# A minibinder against a cupin domain-containing protein from Pantoea

The binder covers a surface of this Pantoea cupin domain-containing protein where several strands meet their connecting loops. The patch mixes acidic and basic side chains with an exposed methionine, and extends to the loop at the C-terminal end of the chain shown. All structures and outcomes below are computational predictions, and none has been tested experimentally.

Target sequence: MKPVLFTAQQQQDLSPWEPIASPLSEPCSMHRAAETEIAQYPGTSMGIWDCTPGIWRRGLMQREYCYFLSGHCFFTPDGGETLEIKAGDSIFFPQQTHGTWDVRETVRKAFFIMGDQPV

Starting binder sequence: EYEYKYISYYEFRELAKKLGDEKYLEKYKKAYKRYRLHGSEEEEKEIYKLKYEALKKYEALKEKQ

A model of the two together, with the target as the first chain:
Amino acid sequence: MKPVLFTAQQQQDLSPWEPIASPLSEPCSMHRAAETEIAQYPGTSMGIWDCTPGIWRRGLMQREYCYFLSGHCFFTPDGGETLEIKAGDSIFFPQQTHGTWDVRETVRKAFFIMGDQPV
Amino acid sequence: EYEYKYISYYEFRELAKKLGDEKYLEKYKKAYKRYRLHGSEEEEKEIYKLKYEALKKYEALKEKQ
Repeated sequence: MKPVLFTAQQQQDLSPWEPIASPLSEPCSMHRAAETEIAQYPGTSMGIWDCTPGIWRRGLMQREYCYFLSGHCFFTPDGGETLEIKAGDSIFFPQQTHGTWDVRETVRKAFFIMGDQPV
Repeated sequence: EYEYKYISYYEFRELAKKLGDEKYLEKYKKAYKRYRLHGSEEEEKEIYKLKYEALKKYEALKEKQ
């Protein structure tokens, strides 16, 4: 088992901007990512993600840790209280989290998506 | 509101293996790729439905034993 390095150069290889699939506002948020998979742990990956302002629905299938490098947004889990997220903040999403993003200033986050594993 | 029982990837893989149906794993890979690209709740639900269908099929086979 070896460490997986995700270099700064790899993080610059961002996908094309694409519209968010479930927008609630206009103009629609655009997003893009650079991601590397951890092949030894199926479903596990790490990456960089950008998203422009907008309100949209999100279902997070897997556990996810995020560190926000820049921007300003809110996340409201269904049935829960709105969380304000600013540059320097971290957030952990349990599996099957459903909610609404409200992006106020374009965000960049580093993310780690955790595949299923015994604890 | 979640409609389907959570089934881990590893549990699903075991179900597909026990069913002898590699198409479950192929369908999962395609659906997961779409989910990752689009990020929609609809595509997430498609994955949960696929896993649940495999569970139902396996349970039906066990009841005939």

The binder has 65 residues and three helices. In each round, mutations are made in the parent sequence, meaning the best design so far, and the variant is compared with it.

## The first helix and the region around the central loop

Round 1 introduces Y10->W, which underperforms in silico. The parent's Y10, in the first helix, rests against target D116 and Q117. Tryptophan keeps an aromatic face but adds bulk. The variant cannot be placed reliably on the target, so the cause stays unclear.

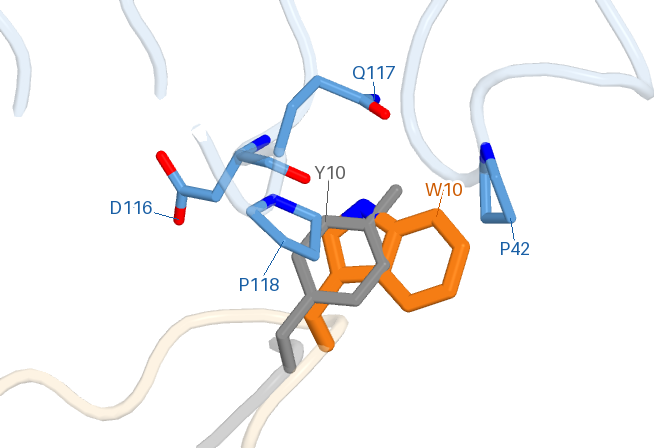
Y10->W near target P42, D116, Q117 and P118, with the old side chain gray, the new one orange and target residues blue. The close-ups each come from a single predicted structure, whose polar contacts are dashed; a bond that most other predictions lack is treated as absent in the text.

S40->P, in round 2, also underperforms. Binder S40 lies in the central loop, between the second and third helices, and only grazes target A21, S22 and R58. No dependable binding mode emerges, perhaps because proline restricts the loop's backbone.

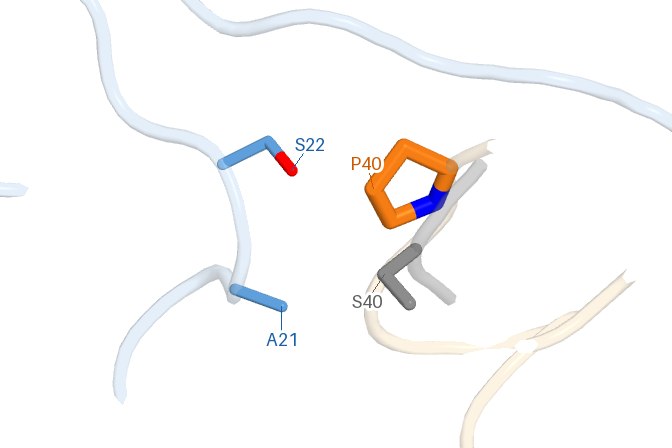
S40->P with target A21 and S22.

Round 3 combines L37->Y and E44->G and underperforms by a wide margin. Binder L37 merely brushes target H31, whereas E44, in the third helix, lies against target G59 and M61 and hydrogen-bonds to H98. Glycine removes that side chain and may weaken the helix, but the complex is uncertain and either mutation could be responsible.

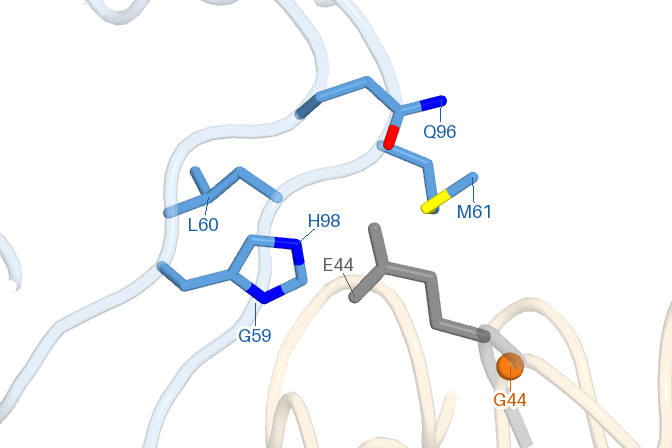
E44->G with target G59, L60, M61, Q96 and H98.

In round 4, Y32->Q with H38->V underperforms the parent sequence. Binder Y32, in the second helix, covers target M61 and Q62 and hydrogen-bonds to the latter, while H38 has little contact with target A21. Glutamine offers the methionine less nonpolar surface, a possible cost, although the variant has no trustworthy placement to confirm it.

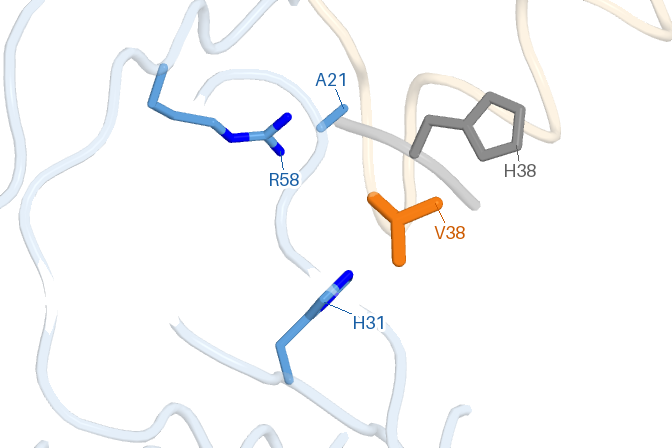
H38->V, overlaid on the parent's pose, with target A21, H31 and R58.

## The end of the second helix and its neighbours

Round 5 makes Y35->N, which outperforms the starting design in silico and becomes the parent sequence. Binder Y35 packs against target M61 and hydrogen-bonds to the backbone of G59 and M61. Asparagine gives up the packing but keeps those bonds with a much shorter side chain, which may let the binder settle differently. Binder Y6 gains packing with target M61 and D116, and binder R36 gains a salt bridge to target E37 while escaping the like charge of R58. Hydrogen bonds from binder Y32 to target Q62 and from binder G39 to target R58 are lost.

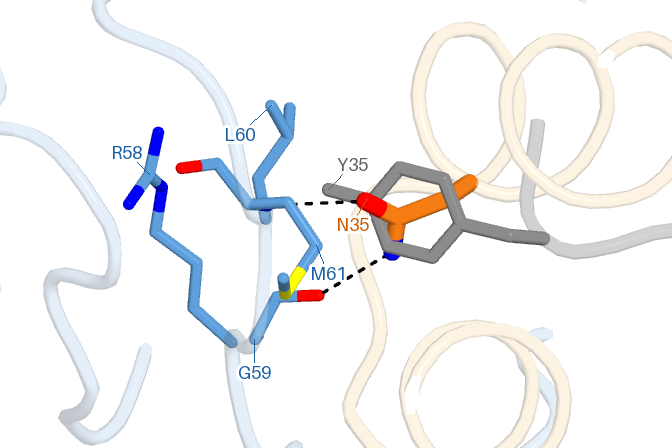
Y35->N with target R58, G59, L60 and M61.

R36->E and I47->D, paired in round 6, underperform severely. Binder R36 forms salt bridges with target E35 and E37, and binder I47 packs against target M61. The variant has no reliable fit. Repulsion from the glutamates and a charge beside the methionine are both plausible reasons.

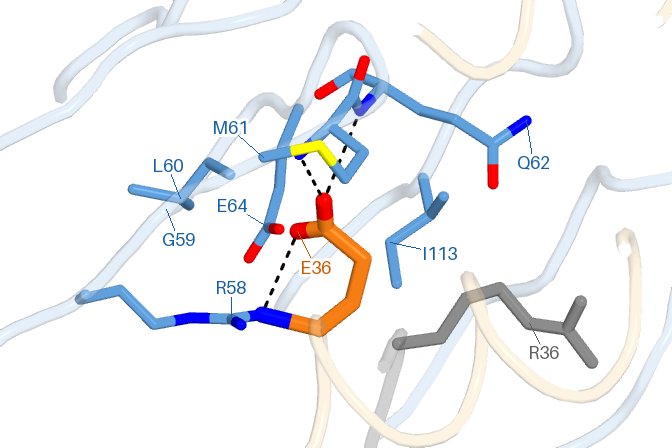
R36->E with target R58, G59, L60, M61, Q62, E64 and I113.

Round 7 tests N35->L with Y48->I, and the variant underperforms. Leucine packs against target M61 and its backbone bonds to R58, but it cannot make asparagine's hydrogen bonds to G59 and M61. In the third helix, isoleucine loses tyrosine's bond to target Q96 and scarcely reaches M61. Binder Y6 also leaves target M61, Q95 and Q96. New contacts around the central loop apparently do not compensate.

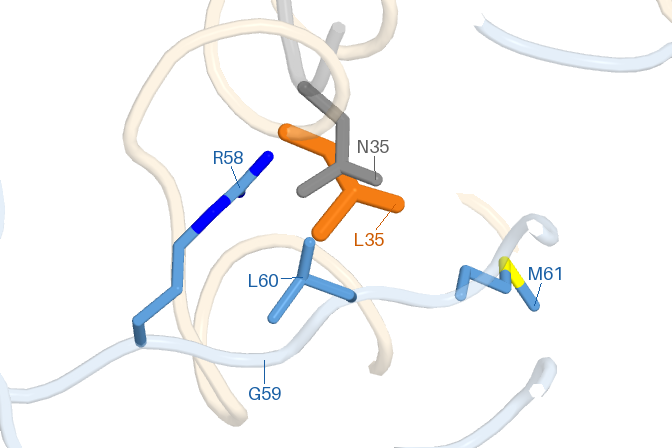
N35->L with target R58, G59, L60 and M61.

With G39->Y, round 8 underperforms heavily. Binder G39 makes a backbone-to-backbone hydrogen bond with target G59, and the variant finds no convincing position. So close an approach probably leaves no room for a ring, or needs glycine's flexibility.

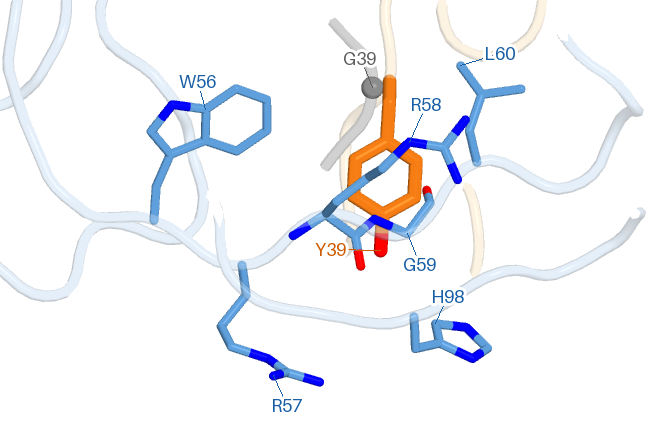
G39->Y, overlaid on the parent's pose, with target W56, R57, R58, G59, L60 and H98.

## The turn into the third helix and its flanks

Round 9 brings H38->D and E42->Y, which together outperform the parent sequence and are carried forward. Binder H38 simply packs against target H31. Aspartate, a good acceptor, keeps that contact and adds hydrogen bonds to H31 and the backbone of target A21. Binder Y42, like the glutamate before it, packs against target A21 and bonds to S22 through its backbone. Binder R36 and L37 gain hydrogen bonds to target S45 and H31, respectively.

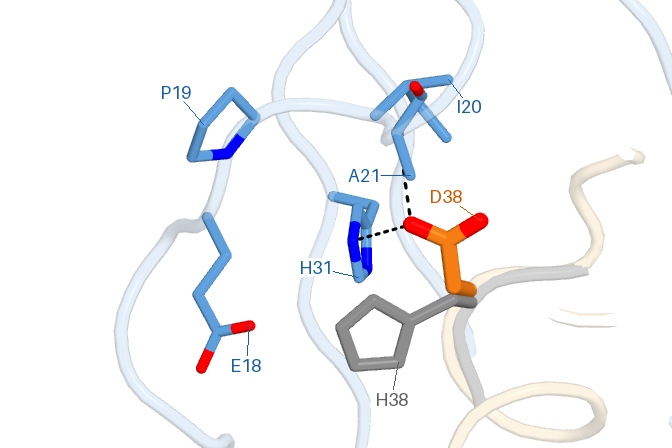
H38->D with target E18, P19, I20, A21 and H31.

The reversion Y42->E in round 10 underperforms sharply. The parent's contacts with target A21 and S22 give way to an unresolved complex. D38 alone therefore does not account for the preceding gain. Tyrosine may help by removing a negative charge near the new aspartate, though the contacts do not establish this.

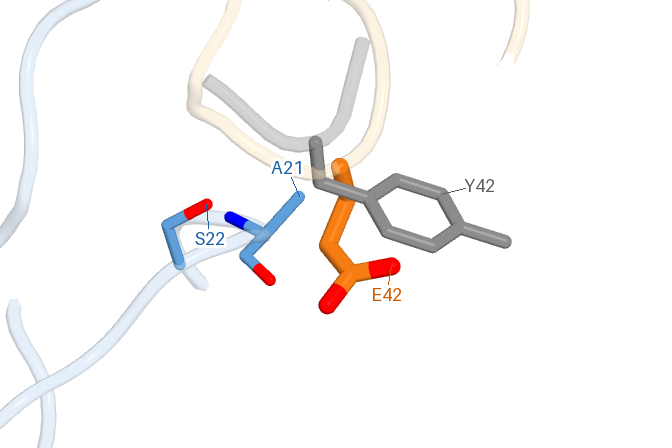
Y42->E, overlaid on the parent's pose, with target A21 and S22.

In round 11, R36->K plus Y48->G underperforms by far. Lysine preserves the salt bridges to target E35 and E37 but lacks arginine's hydrogen bond to S45. Glycine abandons tyrosine's contacts with target M61 and Q96, and binder Y6 loses its packing on both. Keeping the positive charge is not enough here, but the two mutations' effects cannot be separated.

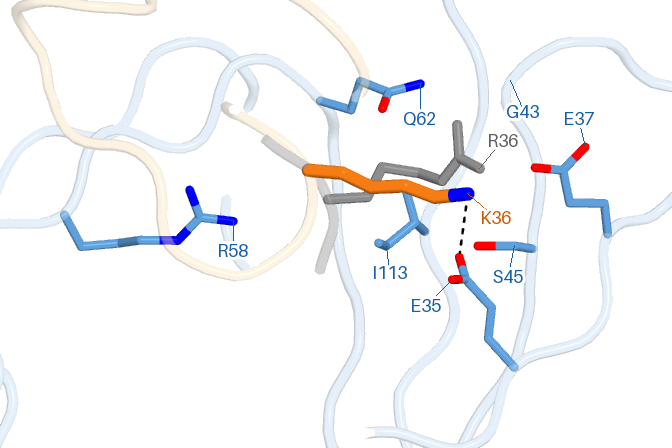
R36->K with target E35, E37, G43, S45, R58, Q62 and I113.

## The target's M61 and C-terminal loop

S8->P underperforms in round 12. Binder S8, just before the first helix, sits against target D116, whereas proline makes no lasting contact. Binder Y6 loses target M61, Q95 and Q96, suggesting that the stiffer backbone displaces this segment.

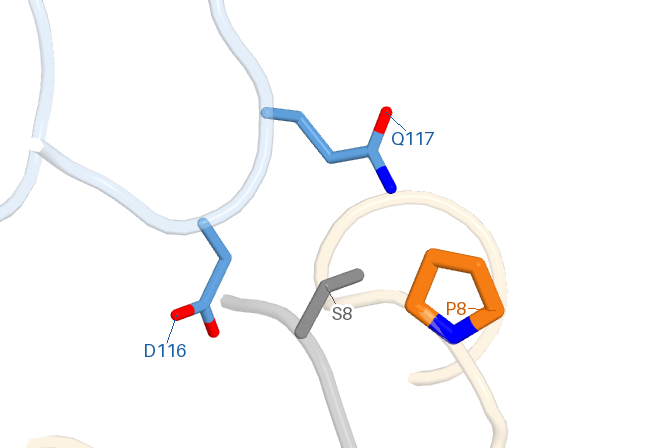
S8->P with target D116 and Q117.

Round 13 introduces Y32->M, which outperforms in silico and joins the parent sequence. Methionine packs against target M61 and Q62 as tyrosine does, and its flexible, nonpolar chain may fit them more easily. Binder Y6 gains a backbone bond to target Q96, while N35 gains one to R58 and packs against M61. The bonds from binder R36 to target S45 and binder L37 to target H31 disappear, so neither seems essential.

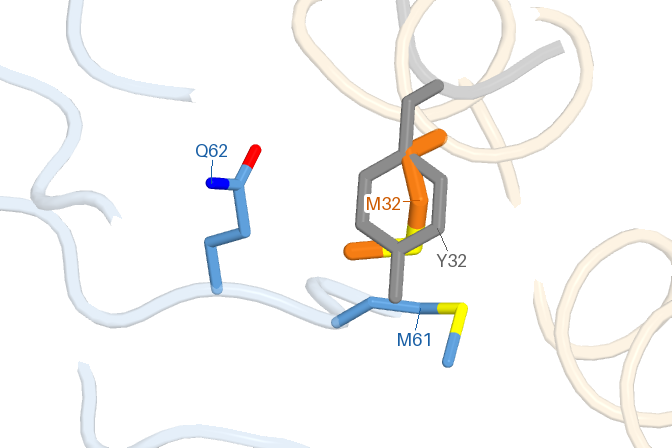
Y32->M with target M61 and Q62.

In round 14, S8->Y underperforms substantially. The ring packs against target Q117 and P118 instead of D116. Binder Y4 and Y6 lose their backbone bonds to target Q96, and Y6 leaves M61. As with proline, replacing the small serine appears to unseat the neighbouring residues.

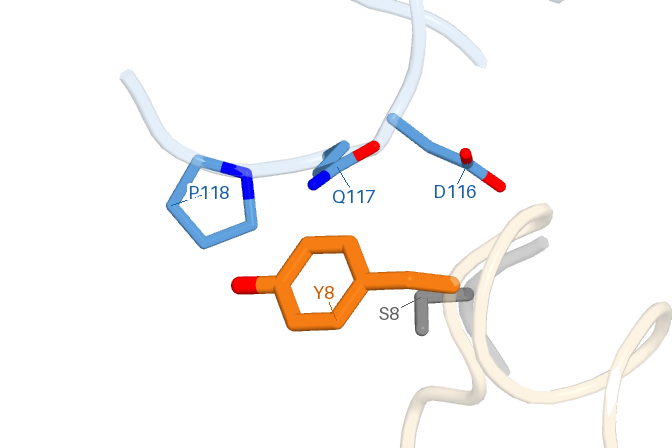
S8->Y with target D116, Q117 and P118.

Y9->E with E26->K, in round 15, underperforms by a large margin. At binder position 9, glutamate retains the backbone bond to target D116 but loses tyrosine's packing on P42 and puts a negative charge beside that aspartate. Binder Y6 also loses target M61 and Q95. Binder position 26 has no stable target contact in either form, making position 9 the likelier, though unproven, cause.

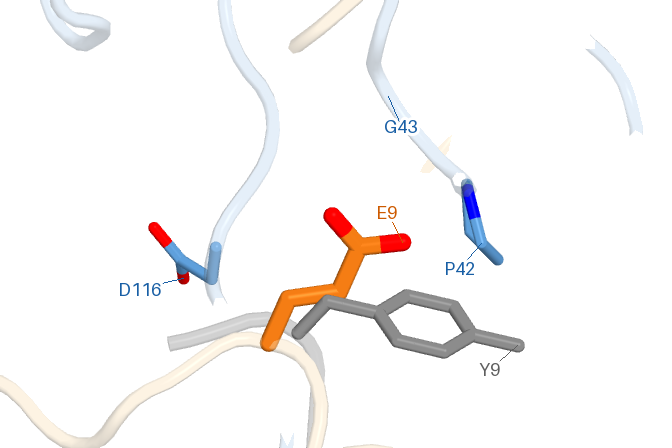
Y9->E with target P42, G43 and D116.

Round 16 repeats Y10->W on the current parent sequence, and the two perform about equally in silico. Tryptophan keeps tyrosine's packing on target D116, Q117 and P118, reaches P42, and hydrogen-bonds to the backbone of D116 and Q117. The extra contacts bring no clear benefit, so Y10 stays. The contrast with round 1 suggests that tolerance depends on the rest of the binder.

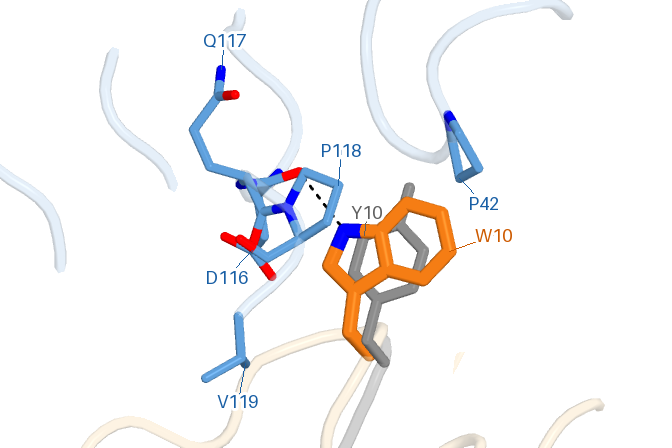
Y10->W with target P42, D116, Q117, P118 and V119.

## The edges of the interface

K64->E underperforms in round 17. Neither side chain, at the far end of the third helix, touches the target consistently. Binder Y6 loses its backbone bond to target Q96 and binder D38 its packing on W56, but the contacts do not explain how a distant charge reversal does this.

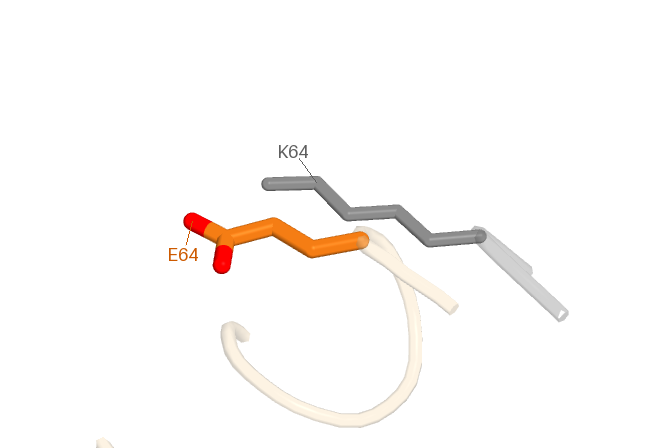
K64->E, with no target residue close enough to draw.

Round 18 pairs Y10->W with Y42->E and underperforms. Tryptophan again adds contact with target P42 and a bond to the D116 backbone. Since it is neutral alone in this parent, Y42->E is the probable cause, consistent with round 10. Neither residue at binder position 42 now holds a target contact, so the effect may be indirect.

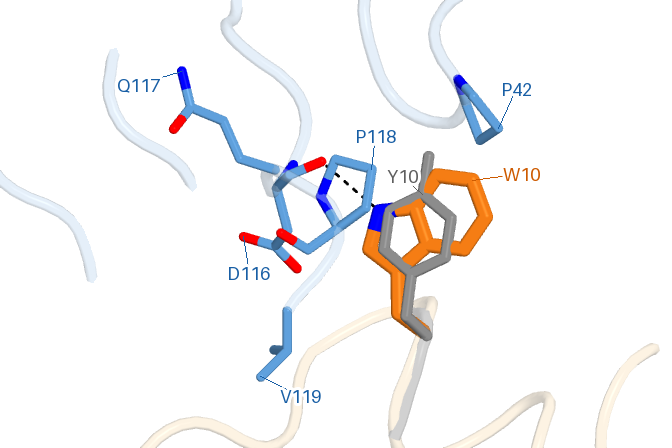
Y10->W with target P42, D116, Q117, P118 and V119.

In round 19, Y4->Q performs on a par with the parent sequence and is not retained. Binder Y4 bonds to target Q96 through its backbone, while glutamine only skims that residue. Neither the ring nor this bond appears to matter much.

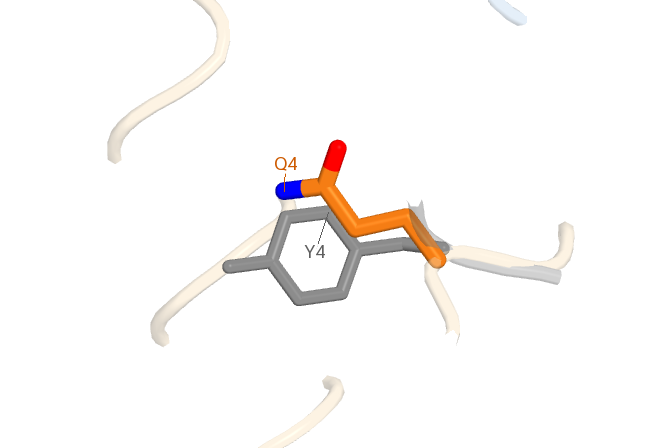
Y4->Q, with no target residue close enough to draw.

## The interface as a whole

The best design is the one from round 13, carrying Y32->M, Y35->N, H38->D and E42->Y. It far outperforms the starting design in silico, and its interface is predicted with confidence.

Final binder sequence: EYEYKYISYYEFRELAKKLGDEKYLEKYKKAMKRNRLDGSEYEEKEIYKLKYEALKKYEALKEKQ

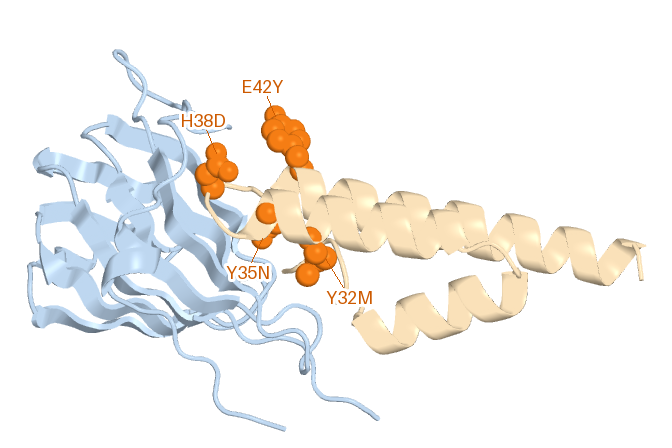
The final complex, with the target pale blue, the binder pale orange and side chains that differ from the start as orange spheres.

The predictions favor nonpolar cover for target M61, supplied by binder Y6, M32 and I47, together with a short polar side chain, binder N35, bonding to the backbone of target G59 and M61. Binder R36 supplies positive charge to target E35 and E37. In the central loop, binder L37 packs against target W49 and F111, D38 bonds to A21 and H31, and G39 allows a close backbone approach to R58 and G59. Binder E44 bonds to target Q96 and H98. Tyrosine is preferred to glutamate at binder position 42, despite having no steady contact in the final complex.

Along the target's C-terminal loop, the predictions favor a small serine at binder position 8 and aromatic residues at 9 and 10. They disfavor proline at binder positions 8 and 40, a bulky ring at 8 or 39, and glutamate at 64. On the less certain evidence of paired mutations, they also disfavor acids at 9, 36 and 47, glycine at 44, and loss of the ring at 48. Binder Y6 is never mutated, but several underperforming variants dislodge it, so its contacts with target M61, Q95 and Q96 appear worth preserving.